The target is large ribosomal subunit protein eL31 (rpl31e) from Aeropyrum pernix.

Target sequence: MPSEGTWVYVVNLRRVYWGRRTRRAIRAVRMVREFVRRHTKADEVVIDNELNNYIWSRSREKPPARVKIIVSIREEEPEEGGERIRKAVVRLAGRKLRPGRYKG

Starting antibody Fv, numbered sequentially along each chain: VH: QVQLQQSGPRLVRPSQTLSLTCAISGDSVSSNSAAWSWIRQSPSRGLEWLGRTYYRSDWYNDYAVSVKSRITVNPDTSRNQFTLQLNSVTPEDTALYYCARHDYDSEGYAFDIWGQGTLVTVSS VL: QSALTQPASVSGSPGQSITISCTGTSSDVGGWNYVSWYQQHPDKAPKVLLYEVSNRPSGVSSRFSGSKSGNTASLTISGLQAEDQADYHCSSYTSDSTYVFGGGTKLTVL

The predicted pose of the binder on its target:
Amino acid sequence: MPSEGTWVYVVNLRRVYWGRRTRRAIRAVRMVREFVRRHTKADEVVIDNELNNYIWSRSREKPPARVKIIVSIREEEPEEGGERIRKAVVRLAGRKLRPGRYKG
Amino acid sequence: QVQLQQSGPRLVRPSQTLSLTCAISGDSVSSNSAAWSWIRQSPSRGLEWLGRTYYRSDWYNDYAVSVKSRITVNPDTSRNQFTLQLNSVTPEDTALYYCARHDYDSEGYAFDIWGQGTLVTVSS
Amino acid sequence: QSALTQPASVSGSPGQSITISCTGTSSDVGGWNYVSWYQQHPDKAPKVLLYEVSNRPSGVSSRFSGSKSGNTASLTISGLQAEDQADYHCSSYTSDSTYVFGGGTKLTVL
């Protein structure tokens, strides 16, 4: 995994429907966060407001079955010093954007 | 083609509320992929994003920290438009105000459509 | 002041290439591929030239290109023409779901 860059993924959220209905949207956002952590090794994951609100768009009981996301990874020095951290910012991807690695 | 047409007063007195309207043609203010922003431009500050409204099965807003306590951006679905309300204005709010769209399913988070601009002067 | 730093002015002769820089921080330009560039002629609204660093919308000349390295994005205009004389603004979406803009660059075609 390159230390910085941009990736497009499709995240399958169908498993949230196997749990409690009232927690499905919460679990969907958590699934996206954990997916990004696993695939990019990010230390911090920031979910863009438009993505978060998209996942809640139908109701907390009916999140979308899958979501296409753009993940931008940056390594940062903390303000107080210390080790570099990998920070991911995650937003909605347009429907025509193909999954994969993007350099630009 | 999507177009944005602005309207509203050009002179506002200090401490009053600045109100502007942006009418949309060729798209819907309730588009599930679009978001509708207000941006202003002044010689001293350049372009400055103020806030937005957008529909994702309910209505949401995001606002710049610098104006968050004074700003409201509201949709009007019946007229297919959105408005800016900026309370308690001072002469530092004098600027050329633009409305603008981004659509994450088109040109990502860039503002691909802009209104014509409205110069608002805040003066006694 | 503006959150992103651009040179106040730049000049070039017809046919030359020029580059305009836009420097931010790790929270905007450096961390994310959300940089956009806008051209603004006098008394006109800005018009998007590039989005997500290097993508051209339909109808934008291939003479406009973009790149990013570290915390600095660049707009390059090749084959400079008189009508390119305008103000150029960079912007970036941020990790706080907001936007920041550069101070703008006035391009003079000599």

All structures here are modelled, and every verdict on binding is a prediction from the modelled interface rather than a measurement.

The first variant changes heavy-chain N to L at position 32, with light-chain S to D at position 26 and W to Y at position 32. The predicted effect is negative. Neither it nor the starting design settles reliably on the target, so no contacts explain the difference. The starting design stays.

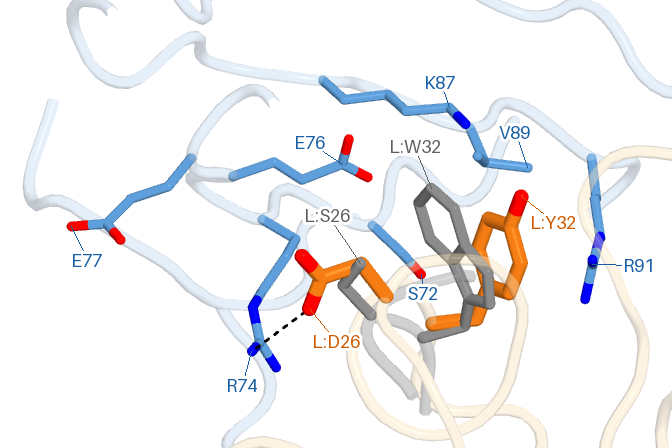
Light-chain W to Y at position 32 and S to D at position 26 near target R74, K87 and V89, with old side chains gray, new ones orange and target residues blue. Each close-up shows one of several predicted models, with close polar atoms joined by dashes; the discussion ignores those that don't recur across predictions.

Next come heavy-chain Y to T at position 60 and Y to H at position 104, with light-chain S to E at position 97. This variant underperforms the start in silico. It gives up two tyrosines, but its placement remains too uncertain to say whether that matters.

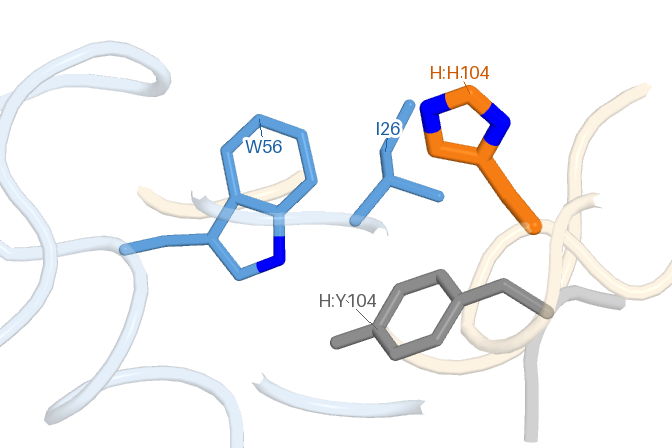
Heavy-chain Y to H at position 104 near target I26 and W56, with the old binder laid onto the new pose.

Three heavy-chain substitutions go into CDR-H3: E to Y at position 107, A to Y at position 110 and I to Y at position 113. The set is computed to be favorable and is kept. A credible pose now appears. Heavy-chain Y107 rests against target T6, Y102 and K103, hydrogen bonds to the K103 backbone, and uses its own backbone to bond with target R91. The other new tyrosines make no lasting target contact, so position 107 is the likeliest contributor, though it is not tested alone here.

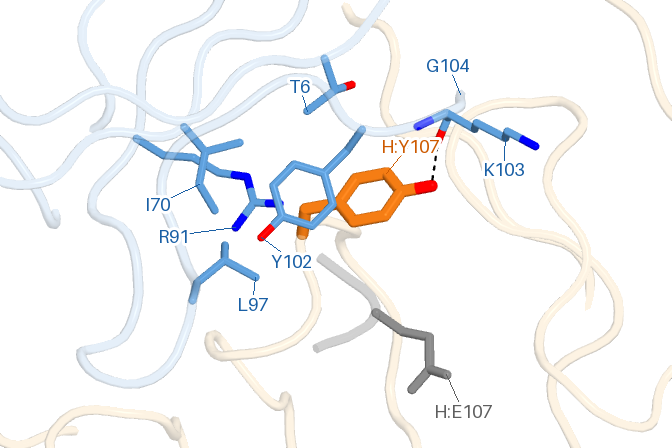
Heavy-chain E to Y at position 107 near target T6, R91, Y102 and K103, with the old binder laid onto the new pose.

On that design, heavy-chain Y to F at position 107 joins light-chain N to D at position 33 and E to Y at position 52. The result is inferior by the score and is dropped. The pose becomes uncertain again, so the contacts of heavy-chain Y107, and that of light-chain N33 with target R74, cannot be followed. No single substitution can be blamed.

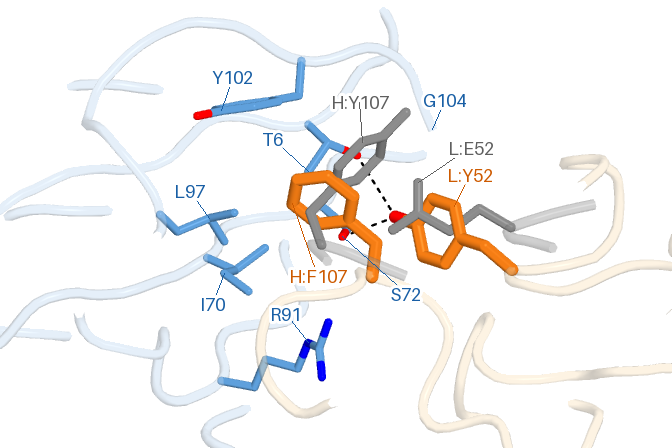
Heavy-chain Y to F at position 107 and light-chain E to Y at position 52, with target T6, S72 and Y102.

The next variant pairs light-chain E to Y at position 52 with light-chain S to Y at position 95. Its predicted effect is positive, and both carry forward. Light-chain E52 only grazes the target, whereas Y52 hydrogen bonds to target T6 and S72 and lies against G104. Light-chain Y95 bonds to target K87, where serine has no steady partner. The tyrosines plausibly help by carrying a hydroxyl farther out to these polar groups.

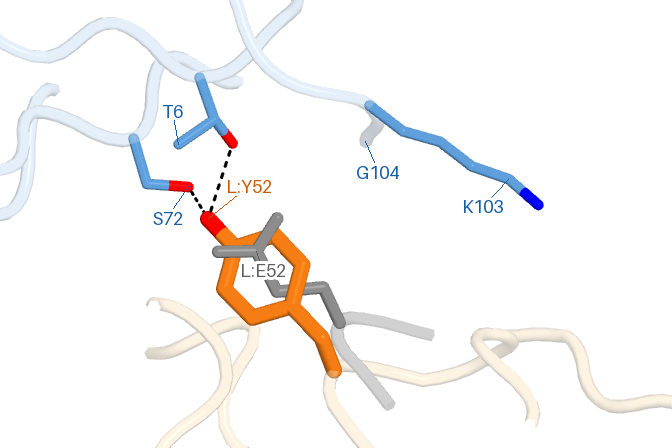
Light-chain E to Y at position 52, with target T6, S72 and G104.

Heavy-chain Y to E at position 107 comes with light-chain G to H at position 30 and Y to Q at position 34. This underperforms the best design so far in silico. The pose shifts, and heavy-chain E107 loses the packing against target I70, Y102 and K103, suggesting that a carboxylate suits this partly nonpolar patch poorly. Light-chain H30 meets target V89 but loses glycine's backbone bond to target R74. New hydrogen bonds from light-chain Q34 to target S72 and R91 apparently do not compensate.

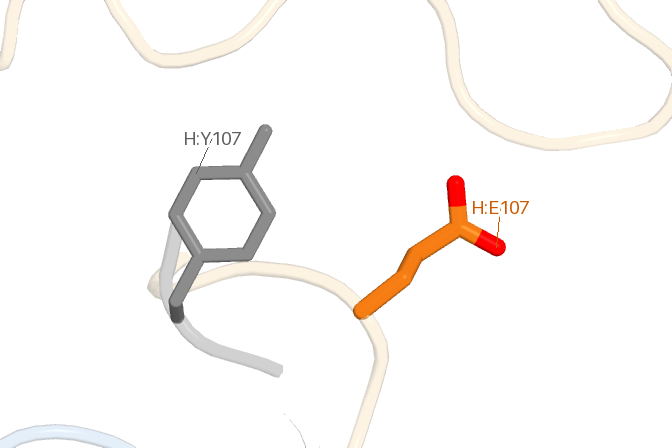
Heavy-chain Y to E at position 107, with the old binder laid onto the new pose and no target residue close enough to draw.

Heavy-chain N to D at position 32 and Y to W at position 107 are tried with light-chain Y to E at position 52. The combination is computed to be unfavorable. Heavy-chain D32 gains a salt bridge to target R95, and heavy-chain W107 spreads over target T6, V8, I70, L97 and Y102 but drops the bond to K103. Light-chain E52 forfeits the hydrogen bonds to target T6 and S72, which may outweigh the gains.

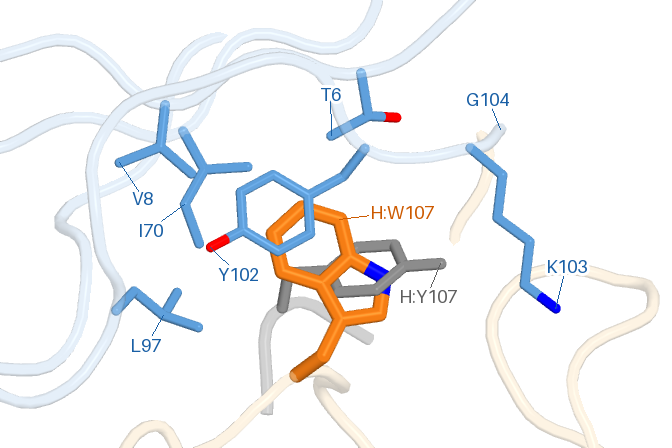
Heavy-chain Y to W at position 107, with target T6, V8, I70, L97 and Y102.

Another variant combines heavy-chain R to H at position 52, Y to L at position 60 and D to Y at position 105 with light-chain G to W at position 30. The predicted effect is strongly negative. No dependable pose survives. Possible causes include removing the salt bridge from heavy-chain D105 to target K96, losing the contacts of heavy-chain Y60 with target N53 and S57, or crowding the spot where light-chain G30 meets target R74.

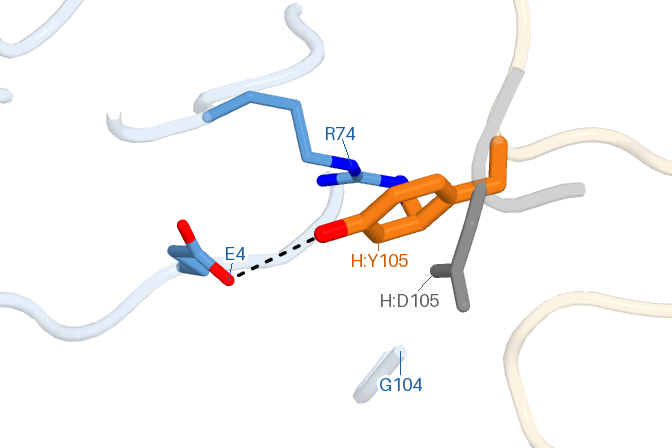
Heavy-chain D to Y at position 105 near target E4, R74 and G104, with the old binder laid onto the new pose.

Heavy-chain N to D at position 32 and Y to F at position 107 now accompany light-chain N to D at position 33, S to T at position 36 and Y to W at position 99. The variant is superior by the score, and all five are kept. Heavy-chain D32 turns a glancing contact with target R95 into a salt bridge, and light-chain D33 does the same for a hydrogen bond to target R74. Heavy-chain F107 still lies against target I70 and Y102, while light-chain T36 and W99 have no steady target contact. Matching the arginines' charge is a plausible reason, though it is not isolated.

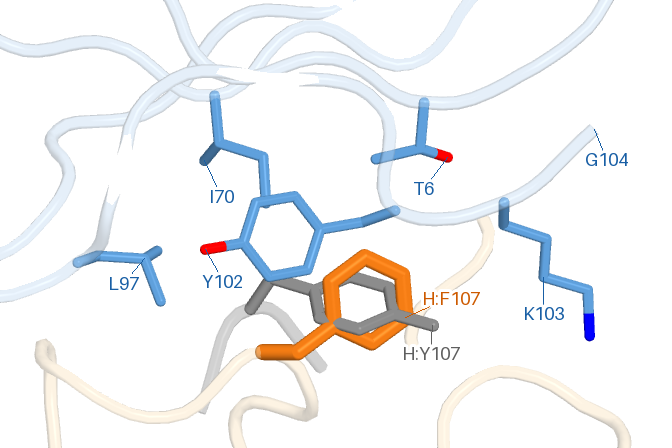
Heavy-chain Y to F at position 107, with target I70, Y102 and K103.

Heavy-chain R to Y at position 56 is tested alone. It underperforms in silico. Either side chain sits against target Y54 and L92, but heavy-chain D105 loses its bond to the target K96 backbone. The local contacts do not explain the preference for arginine.

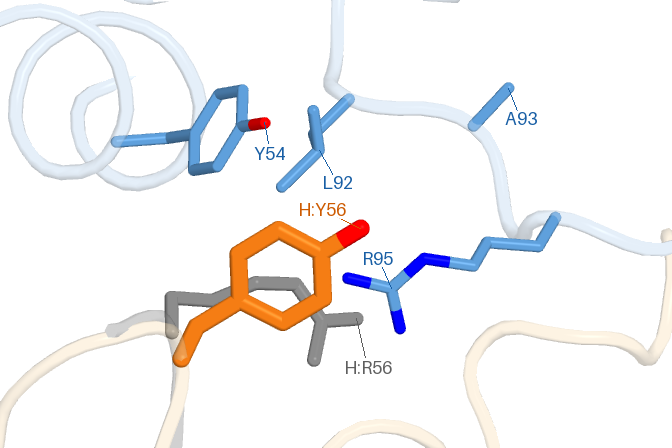
Heavy-chain R to Y at position 56, with target Y54 and L92.

Heavy-chain S to E at position 106 is paired with light-chain Y to E at position 52. The predicted effect is negative. Heavy-chain E106 bonds through its backbone to target R91, and light-chain E52 forms a salt bridge with target K103, but the tyrosine's bonds to target T6 and S72 disappear. Both returns to glutamate so far point toward tyrosine at this site, although each comes with other substitutions.

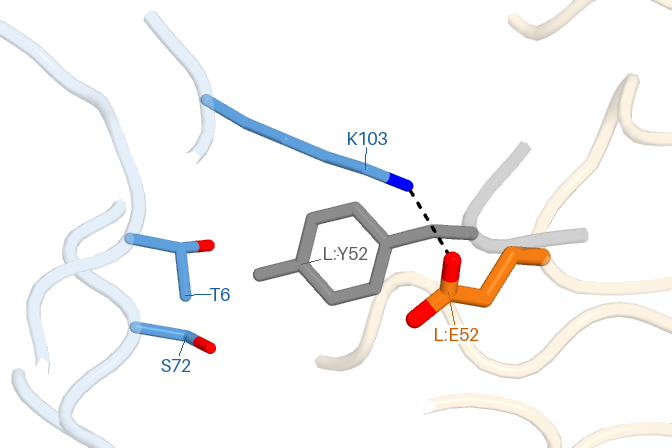
Light-chain Y to E at position 52, with target T6, S72 and K103.

Heavy-chain D to K at position 58 goes in with light-chain Y to F at position 34 and D to S at position 96. By the score, this is inferior to the best design so far. Light-chain F34 still leans on target R91 but lacks the hydroxyl to hydrogen bond with it, a likely cost. The other substitutions remove only faint contacts with target S57 and N49. Elsewhere, light-chain Y52 loses its bond to target S72.

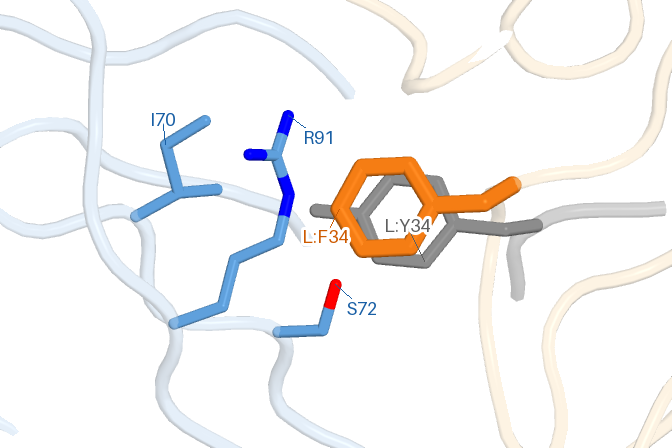
Light-chain Y to F at position 34, with target I70, S72 and R91.

The next substitution is heavy-chain S to D at position 57. Its predicted effect is about neutral, and it is not kept. Where serine only skims the surface, aspartate hydrogen bonds to target Y54 and forms salt bridges with target R58 and R95. These gains may be offset as heavy-chain R56 comes close to the like charge of target R95 and heavy-chain Y60 leaves target N53.

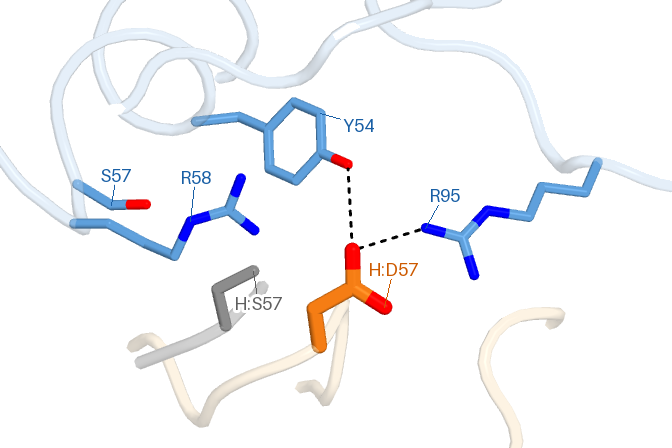
Heavy-chain S to D at position 57, with target Y54, R58 and R95.

Heavy-chain S to E at position 31 and Y to W at position 109 are made together. The pair outperforms the best design so far in silico and is carried forward. Heavy-chain E31 comes just within reach of target R95, whose backbone gains a bond from heavy-chain S33. Heavy-chain W109 keeps tyrosine's contact with target R91 but loses its bond to target E50. A broader ring against arginine and an added acid near a basic loop could each contribute.

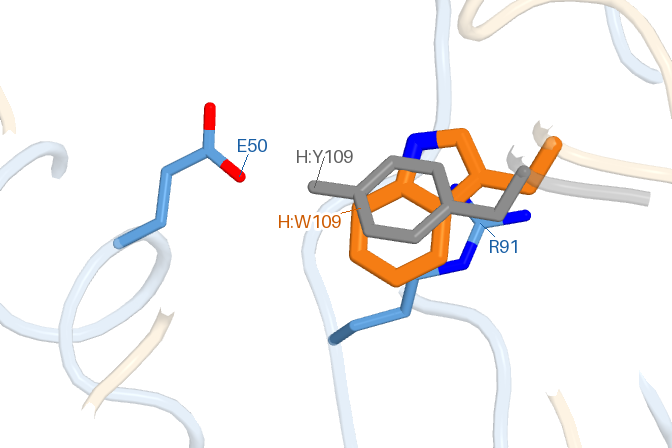
Heavy-chain Y to W at position 109, with target E50 and R91.

Heavy-chain E to S at position 31 is then combined with light-chain W to Y at position 32 and D to S at position 96. This is computed to be unfavorable. Light-chain W32 covers target D48, V89 and R91, whereas the smaller tyrosine covers only V89 and bonds through its backbone to target R74. Heavy-chain S31 and S33 also lose touch with target R95. Either loss could account for the result.

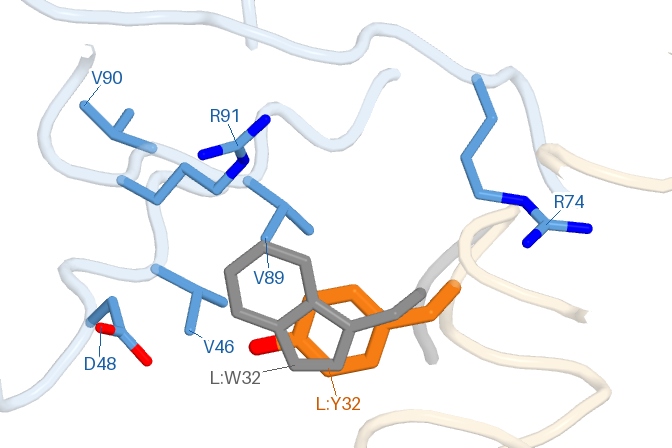
Light-chain W to Y at position 32, with target D48, R74, V89 and R91.

A variant with heavy-chain R to K at position 101 and light-chain D to Q at position 96 follows. It is inferior by the score. Neither heavy-chain residue holds a target contact, and both light-chain residues merely brush target N49, so direct contacts offer little explanation. The effect may be indirect, since heavy-chain S33 and D105 lose their bonds to the target R95 backbone.

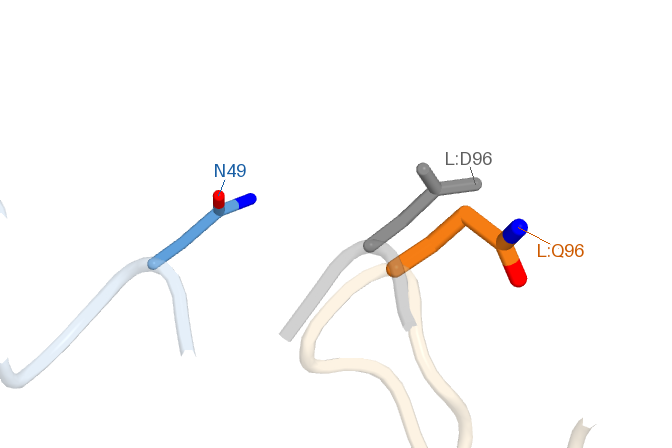
Light-chain D to Q at position 96, with target N49.

Heavy-chain F to W at position 107 is tested alone. The predicted effect is slightly positive, and it is kept. Tryptophan retains target T6 and Y102, trades I70 for L97 and K103, and bonds through its backbone to target R91. The larger ring seems to cover this patch a little better, which suggests that the earlier variant with this tryptophan was held back by its other residues.

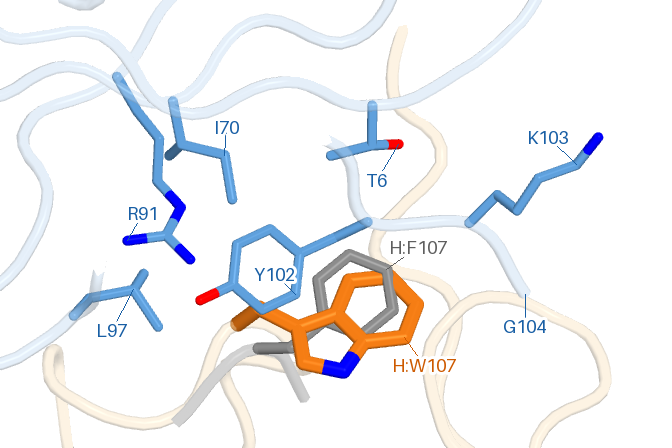
Heavy-chain F to W at position 107, with target T6, L97, Y102 and K103.

Next is heavy-chain W to Q at position 109, also alone. It underperforms in silico by a wide margin. Glutamine still touches target R91 and even adds a hydrogen bond, but it cannot offer an aromatic face to the arginine, which is probably what matters here. Farther away, heavy-chain E31 switches its salt bridge from target R95 to K96, and heavy-chain S33 and Y60 lose bonds to the target backbone.

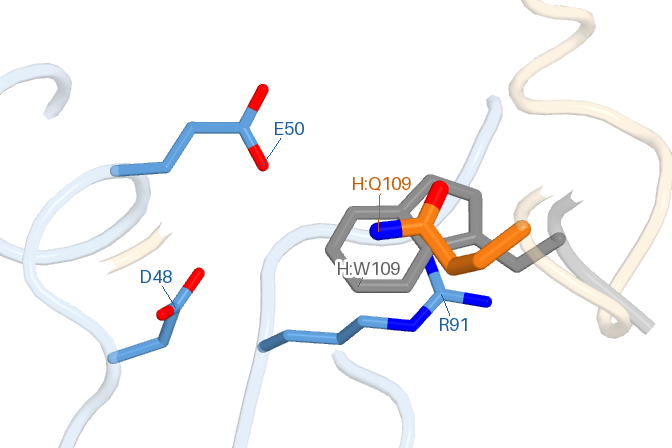
Heavy-chain W to Q at position 109, with target D48, E50 and R91.

Heavy-chain Y to L at position 60 is paired with heavy-chain W to I at position 107. The variant is computed to be slightly unfavorable. Leucine loses the packing and backbone bond at target S57, and isoleucine keeps only target Y102 from tryptophan's patch. New contacts, including a salt bridge from heavy-chain R52 to target E50, may soften the loss of the rings.

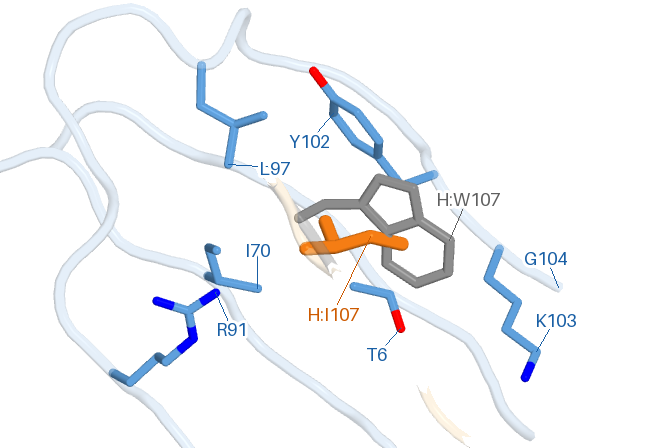
Heavy-chain W to I at position 107, with target T6, L97, Y102 and K103.

The best design overall is the one produced by heavy-chain F to W at position 107. It differs from the start by heavy-chain E31, D32, W107, W109, Y110 and Y113, and light-chain D33, T36, Y52, Y95 and W99. Its predicted binding is far better than that of the start, and its modelled interface is moderately confident.

Final sequence: VH: QVQLQQSGPRLVRPSQTLSLTCAISGDSVSEDSAAWSWIRQSPSRGLEWLGRTYYRSDWYNDYAVSVKSRITVNPDTSRNQFTLQLNSVTPEDTALYYCARHDYDSWGWYFDYWGQGTLVTVSS VL: QSALTQPASVSGSPGQSITISCTGTSSDVGGWDYVTWYQQHPDKAPKVLLYYVSNRPSGVSSRFSGSKSGNTASLTISGLQAEDQADYHCSSYTYDSTWVFGGGTKLTVL

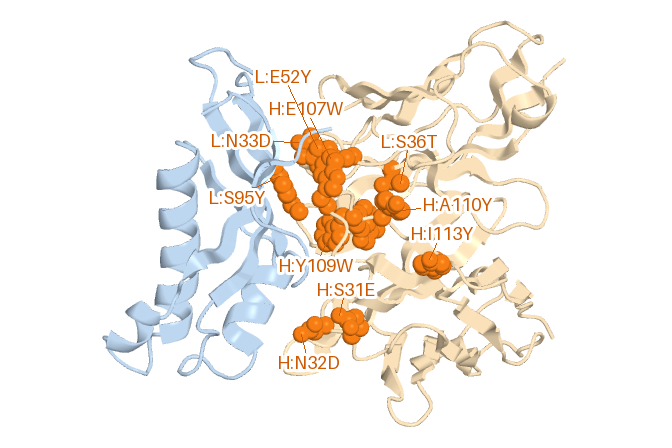
The whole final complex, with the target pale blue, the binder pale orange and side chains that differ from the start as orange spheres.

The predictions favor aromatic side chains over the target's strands. The clearest case is heavy-chain position 109, where tryptophan against target R91 does far better than glutamine. Heavy-chain position 107 suits a large ring against target T6, L97, Y102 and K103, with tryptophan slightly ahead of phenylalanine. Combined substitutions also support light-chain W32 across target D48, V89 and R91, and light-chain tyrosines that can hydrogen bond: Y34 to target R91, Y52 to target T6 and S72, and Y95 to target K87.

Around these rings, the predictions favor acids facing arginines, with heavy-chain E31 and D32 at target R95 and light-chain D33 at target R74, though none is tested alone. They also favor keeping heavy-chain R56, Y60 and Y104 along the target helix that carries E50, Y54 and S57, heavy-chain D105 at the target loop from G94 to K96, and the small light-chain G30 beside target R74.

The modelled results argue against replacing the contacting rings with glutamate, glutamine or aliphatic side chains, and against adding bulk at light-chain position 30. An extra salt bridge or hydrogen bond does not by itself improve predicted binding, so each is best weighed against the contacts it displaces.